Engineer: The target is a DUF1127 domain-containing protein from Rhodobacterales: MTTLVQTRARAVASLADSVVSFVRDLADASAKRAAYRDTVLQLRALGDRELDDLGVSRWDIETVARRSVYGA

The starting binder is a nanobody: QVQLQESGGGLVQAGGSLRLSCAASGTTLSRRILGWYRQAPGKQREWVAGILFVSFARYADFVKGRFTISRDNAKNTVFLQMNSLKPEDTAVYYCNRAGSRTEDSDLPWGKGTQVTVSS

The predicted pose of the binder on its target:
């Protein structure tokens, strides 16, 4: 009797852990996408002098933003 | 109300080090492109360093590898580690968002923190 209750409780807990992990992974991906978009918008709003200070060509804005958020 | 508070400045001998902090209240610094600026008496404020997102950093040429910008989003804080300080680094240091369009910024300039480097 106790064994069946413990087995079901462990199965429910394991499923809950898998759901939490999946939701966290989705949230992390969504946060990085938002960070990428915010970075692009901010860089596009900079003047030429400020972009030059950062070493960013206006033509490389999307590449730099991707590298800053995703590392590539 | 939104405030930026710079701290960590002081008097230091040439060759010494200081770590500056800038804490924000009333707003979140995460995902902002942030920078450090400095202004010596009688000179215009100049850009020192900038950081995109978490750790993508850029520096003015005069820094020559002596300073490191970093951020801790959990503490809503940006830092400037300054090593090998020179007398010409003497100035008031400020943090703010990067950009020439800061007139509409929700990040008002703080009072800054004085860095004085003696020879």
């Amino acid at each position: 009797m106790t064994t069946l209750v413990q087995t079901r409780a462990r199965a429910v807990a394991s499923l809950a852990d898998s759901v939490v992990s999946f939701v966290r992974d989705l949230a992390d991906a969504s946060a990085k996408r938002a960070a990428y978009r915010d970075t692009v918008l901010q860089l596009r709003a900079l003047g030429d002098r400020e972009l030059d200070d950062l070493g960013v060509s206006r033509w490389d804005i999307e590449t730099v933003a991707r590298r800053s958020v995703y590392g590539a | 109300q939104v405030q930026l508070q710079e701290s960590g400045g002081g008097l230091v001998q040439a060759g010494g080090s200081l770590r500056l902090s800038c804490a924000a209240s009333g707003t979140t610094l995460s995902r902002r492109i942030l920078g450090w600026y400095r202004q010596a008496p009688g000179k215009q404020r100049e850009w020192v360093a900038g950081i995109l997102f978490v750790s993508f950093a850029r520096y003015a040429d005069f820094v020559k590898g002596r300073f490191t910008i970093s951020r801790d989003n959990a503490k809503n804080t940006v830092f400037l580690q300054m090593n090998s300080l020179k007398p010409e680094d003497t100035a008031v240091y400020y943090c703010n968002r990067a950009g020439s369009r800061t007139e509409d910024s929700d990040l008002p300039w703080g009072k800054g923190t004085q860095v004085t480097v003696s020879s």

How does it sit?

Analyst: Every structure and outcome here is a prediction, and none rests on a binding measurement. Numbering runs sequentially along each chain, not by an antibody scheme.

The nanobody covers a mostly helical surface. In CDR1, R31 forms a salt bridge with target D38, and R31 and I33 make backbone hydrogen bonds to target Q42. In CDR2, L52, F53 and F56 gather around target S68, while R58 and framework W47 lie against target L54.

Engineer: What does R31→V/F53→L/Y59→G/S100→R do?

Analyst: Besides its polar contacts, R31 rests on target A34 and A35. F53 meets target A35, S68 and V69, Y59 grazes target D53, and S100 has no lasting partner. The variant underperforms the start in silico and cannot be placed reliably. Losing the salt bridge may contribute, but this round cannot separate the substitutions.

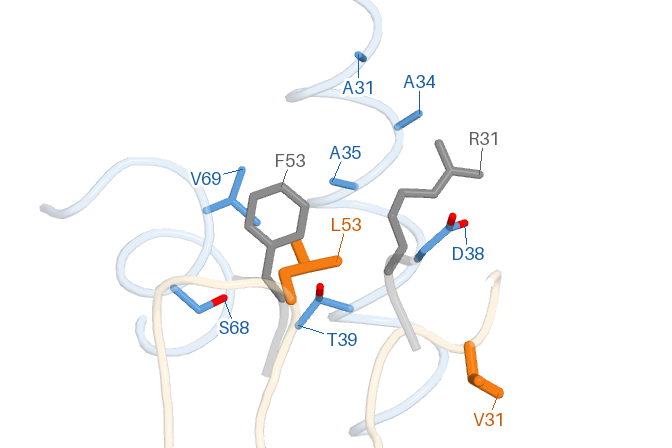
F53→L and R31→V, overlaid on the earlier pose near target A35, D38 and V69, with old side chains gray, new ones orange and target residues blue. The close-ups each come from a single predicted structure, whose polar contacts are dashed; the text counts only contacts that most of the models share.

Engineer: And R58→A?

Analyst: R58 leans on target L54 and hydrogen-bonds to its backbone. Alanine outperforms it in silico, making this design the incumbent. A58 still touches target L54, and binder V54 and S55 gain backbone-to-backbone hydrogen bonds with target S68. Removing a long side chain may let CDR2 settle more comfortably.

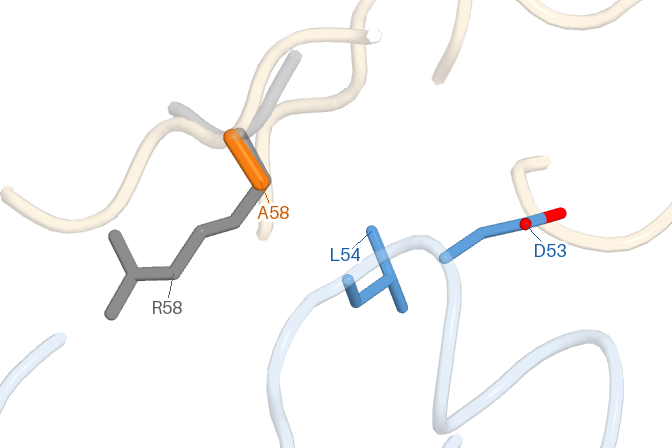
R58→A beside target D53 and L54.

Engineer: What about G99→W in CDR3?

Analyst: G99 only brushes target L46 and E50. With tryptophan, the design underperforms the incumbent in silico, and no dependable binding arrangement emerges. There is probably too little room for the large ring.

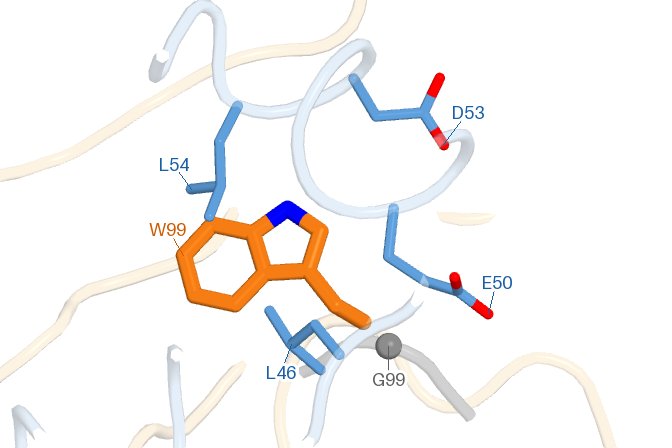
G99→W with target L46, E50, D53 and L54.

Engineer: How does I33→L fare?

Analyst: In the incumbent, I33 lies against target Q42 and L46. Leucine underperforms in silico. It keeps the backbone hydrogen bond and touches target T39, Q42 and L43, so the contacts offer no clear explanation. Isoleucine's branch next to the backbone may suit the site better.

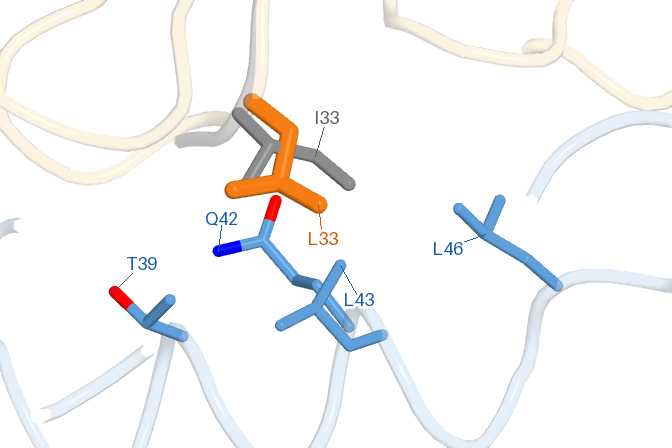
I33→L among target T39, Q42, L43 and L46.

Engineer: What happens with R31→K?

Analyst: R31 pairs with target D38 and lies along target A34 and A35. Lysine underperforms the incumbent by a wide margin in silico, leaving the binder's placement uncertain. Positive charge alone seems insufficient. Arginine's longer reach and flat hydrogen-bonding head probably matter.

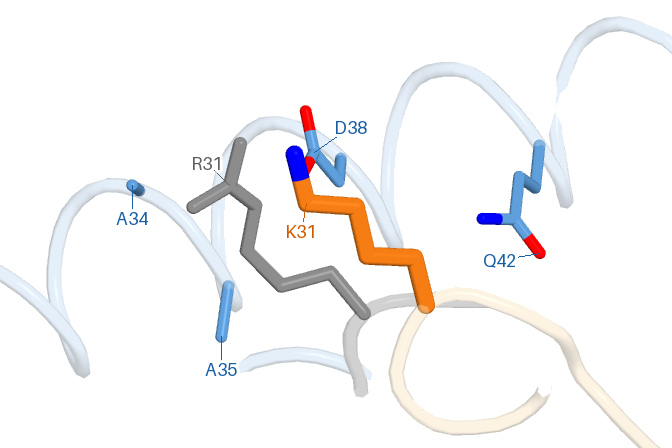
R31→K near target A34, A35, D38 and Q42.

Engineer: And V54→G in CDR2?

Analyst: Binder V54 bonds backbone to backbone with target S68. In silico, glycine outperforms valine, so it joins A58 in the incumbent. G54 only skims target S68, and binder S55 loses its backbone-to-backbone bond there, while F53 gains a backbone hydrogen bond to that serine. Glycine may permit a turn that is strained with a side chain present.

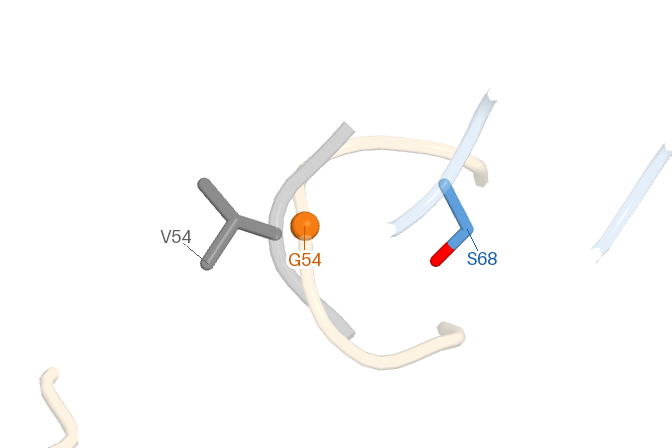
V54→G next to target S68.

Engineer: What does G54→A do at that position?

Analyst: G54 has just that faint contact with target S68. Alanine underperforms in silico, even though it makes a backbone hydrogen bond to that serine and binder S55 gains bonds to target R67 and S68. Added hydrogen bonds need not improve a design, and glycine's backbone freedom may count for more here.

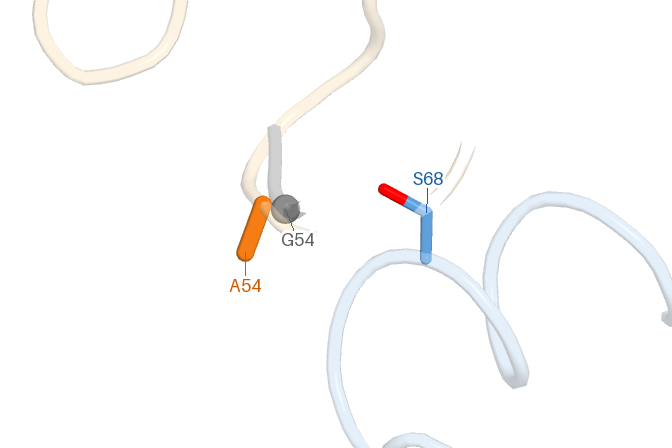
G54→A next to target S68.

Engineer: How about I33→V?

Analyst: I33 now touches target Q42 and L43. The variant performs about as well in silico, and isoleucine stays. Valine keeps the hydrogen bond and packing with target Q42 but drops target L43, while binder L52 picks up target T39. Valine also branches next to the backbone, which may explain why it is tolerated better than leucine.

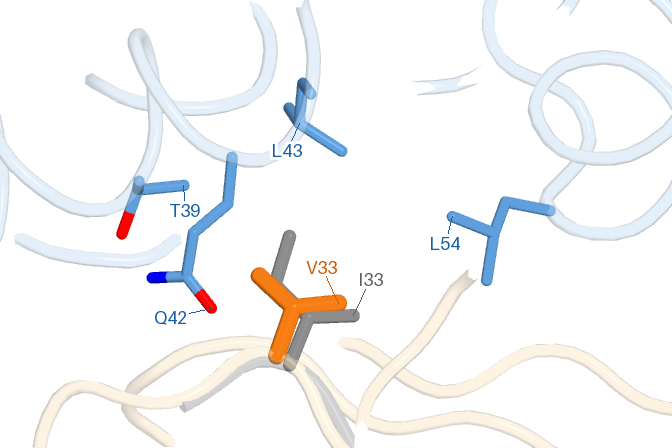
I33→V among target T39, Q42, L43 and L54.

Engineer: And L52→I?

Analyst: L52 sits against target L54 and S68. The result is roughly level in silico, so the incumbent stands. I52 retains only target L54, while binder F53 and F56 gain packing against target S68. Those neighbours may compensate for the changed shape.

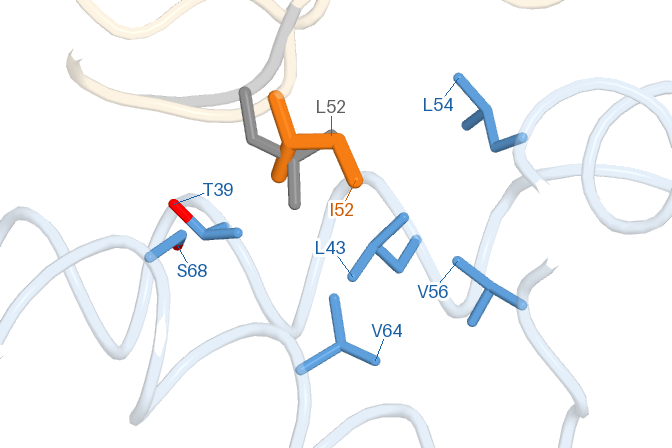
L52→I with target L43, L54, V64 and S68.

Engineer: What comes of R32→N/I33→M/G50→F/R101→K?

Analyst: R32 grazes target Q42, I33 engages target Q42 and L43, and G50 brushes target L54. R101 forms a salt bridge with target D53 but lies near the like charge of target R49. This combination heavily underperforms the incumbent in silico and yields no trustworthy placement. Phenylalanine replacing glycine could crowd the interface, though no single substitution can be blamed.

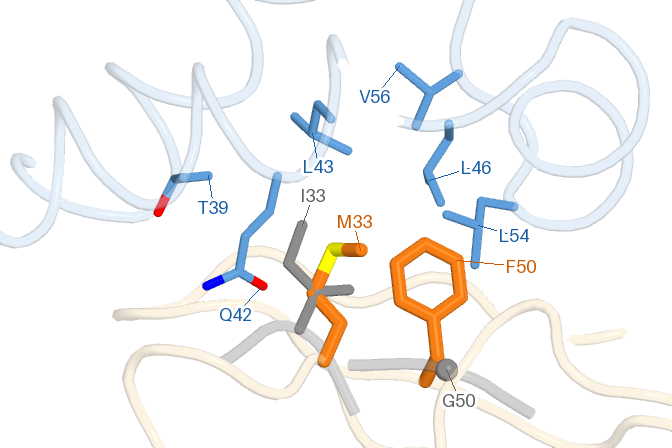
I33→M and G50→F near target Q42, L43, L46 and L54.

Engineer: What about F56→I?

Analyst: Binder F56 rests on target V56 and V64. Isoleucine outperforms it in silico and is carried forward. Its contacts are instead with target R67 and S68, suggesting that a smaller hydrophobic side chain fits well against that stretch of helix.

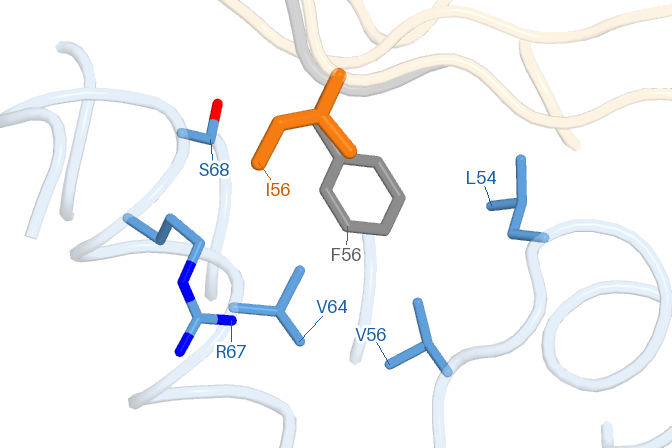
F56→I near target V56, V64, R67 and S68.

Engineer: How does F53→L do on its own?

Analyst: F53 touches target A35 and V69, with a backbone hydrogen bond to target S68. In silico, leucine underperforms the incumbent severely. It keeps that bond and target A35 but loses target V69, and binder R31 stops packing against target A34 and A35. In this loop, the ring may both span the site and help seat CDR1.

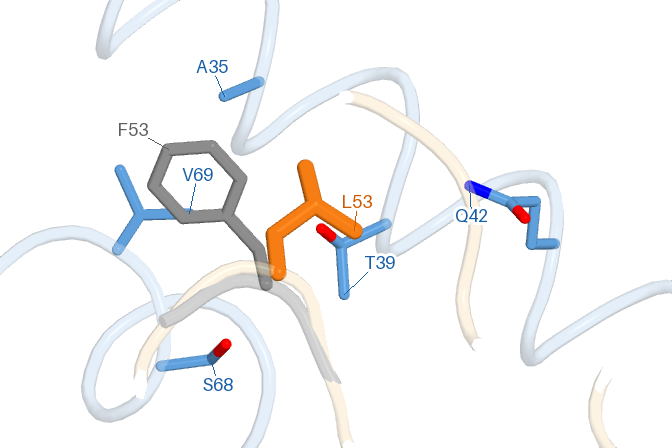
F53→L with target A35, T39, S68 and V69.

Engineer: And F53→P/I56→F/A98→V/S100→P?

Analyst: F53 has those same contacts, I56 meets target R67 and S68, A98 touches target L46, and S100 has no consistent partner. Together the substitutions outperform the incumbent in silico, and all are kept.

P53 lies against target T39 and retains the backbone bond to target S68. F56 covers target V56, V64 and S68, and both it and binder S55 gain backbone bonds to that serine. V98 reaches target E50 as well as L46, P100 skims target A45 and L46, and binder L52 gains target T39 and L43.

Proline may shape CDR2 in a way leucine cannot, making the ring at 53 dispensable, and valine may fill space better than alanine. Credit belongs to the group, however, and F56 is not shown to be better than isoleucine.

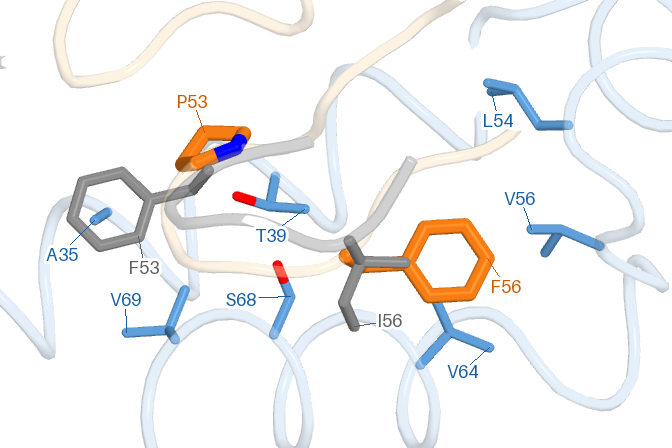
F53→P and I56→F near target T39, V56, V64 and S68.

Engineer: What does G54→D do in this loop?

Analyst: G54 lightly touches target S68 and V69. Aspartate underperforms it greatly in silico. It settles against target V69, but P53's backbone bond and S55's backbone-to-backbone bond to target S68 disappear, as does L52's contact with target L43. A charge beside a hydrophobic residue, in a turn that seems to favor glycine, is probably costly.

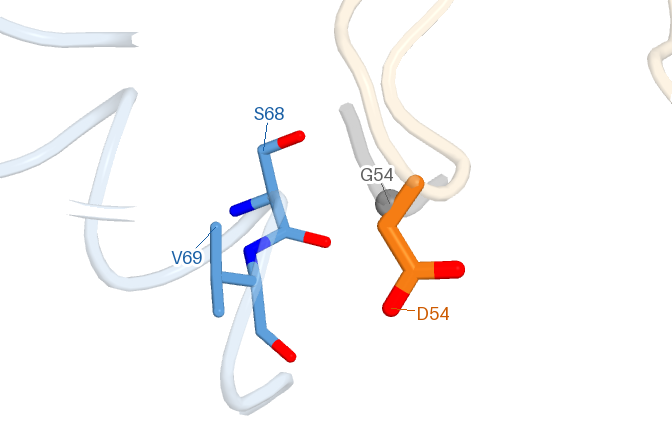
G54→D beside target S68 and V69.

Engineer: And G54→F?

Analyst: It replaces the same glycine at the edge of target S68 and V69. This variant also underperforms sharply in silico. The ring reaches target K32, A35 and V69, but binder S55 and F56 lose backbone bonds to target S68, although S55 gains a different bond there. L52 again leaves target L43. The extra packing apparently comes at the expense of the loop's fit.

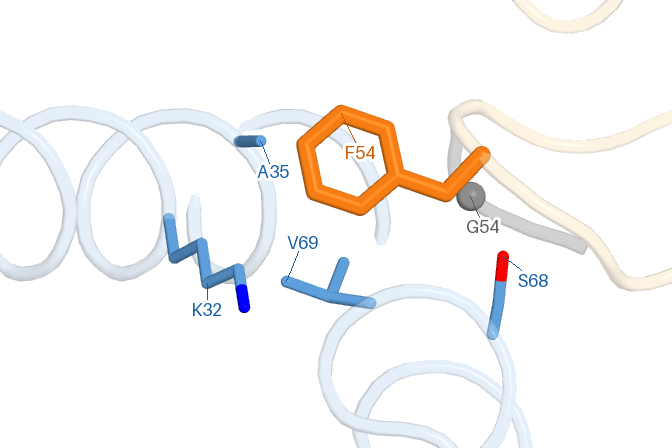
G54→F with target K32, A35, S68 and V69.

Engineer: How about A58→Y?

Analyst: A58 rests on target L54. Tyrosine underperforms in silico, so alanine stays. Y58 adds target V56, but binder F56 loses that partner, L52 loses target L43, and V98 loses target E50. Despite some gains elsewhere, bulk here seems to displace other parts of the binder, as arginine may have done.

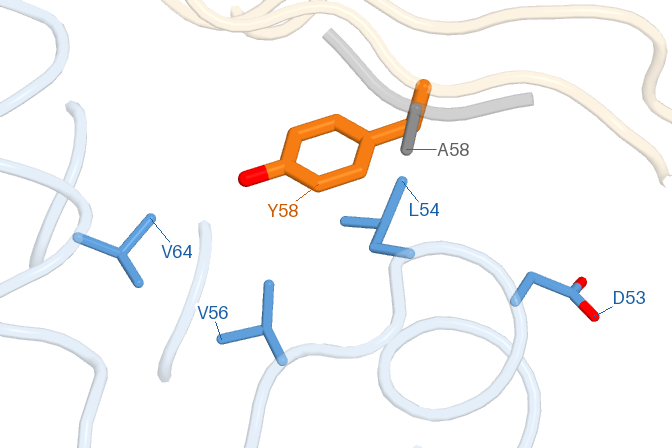
A58→Y near target D53, L54, V56 and V64.

Engineer: Which design is best overall?

Analyst: The one carrying F53→P/V54→G/R58→A/A98→V/S100→P, with position 56 back at phenylalanine. It far outperforms the start in silico, and its interface is predicted with confidence.

Its sequence is: QVQLQESGGGLVQAGGSLRLSCAASGTTLSRRILGWYRQAPGKQREWVAGILPGSFAAYADFVKGRFTISRDNAKNTVFLQMNSLKPEDTAVYYCNRVGPRTEDSDLPWGKGTQVTVSS

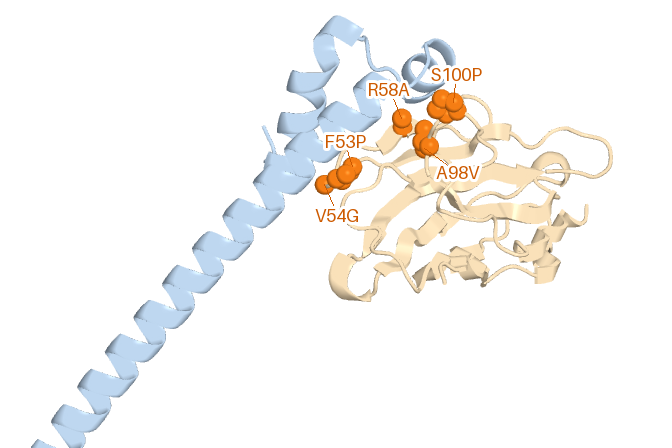
The final complex, with the target pale blue, the binder pale orange and side chains that differ from the start as orange spheres.

Engineer: What does this target want from a binder?

Analyst: In CDR1, the predictions favor arginine at 31 to pair with target D38, and isoleucine or valine at 33, with both positions making backbone hydrogen bonds to target Q42.

In CDR2, they favor a loop whose backbone engages target S68, with leucine or isoleucine at 52, glycine at 54, a hydrophobic residue at 56, and a small alanine at 58 against target L54. Position 53 does well with phenylalanine, or with proline alongside F56, V98 and P100. That set, which also brings V98 against target L46 and E50, is supported only as a group.

The predictions disfavor lysine at binder position 31, leucine at 33 or 53, replacing glycine at 54, and bulky side chains at 58 or 99. They tend to reward the fit of the loops over added contacts.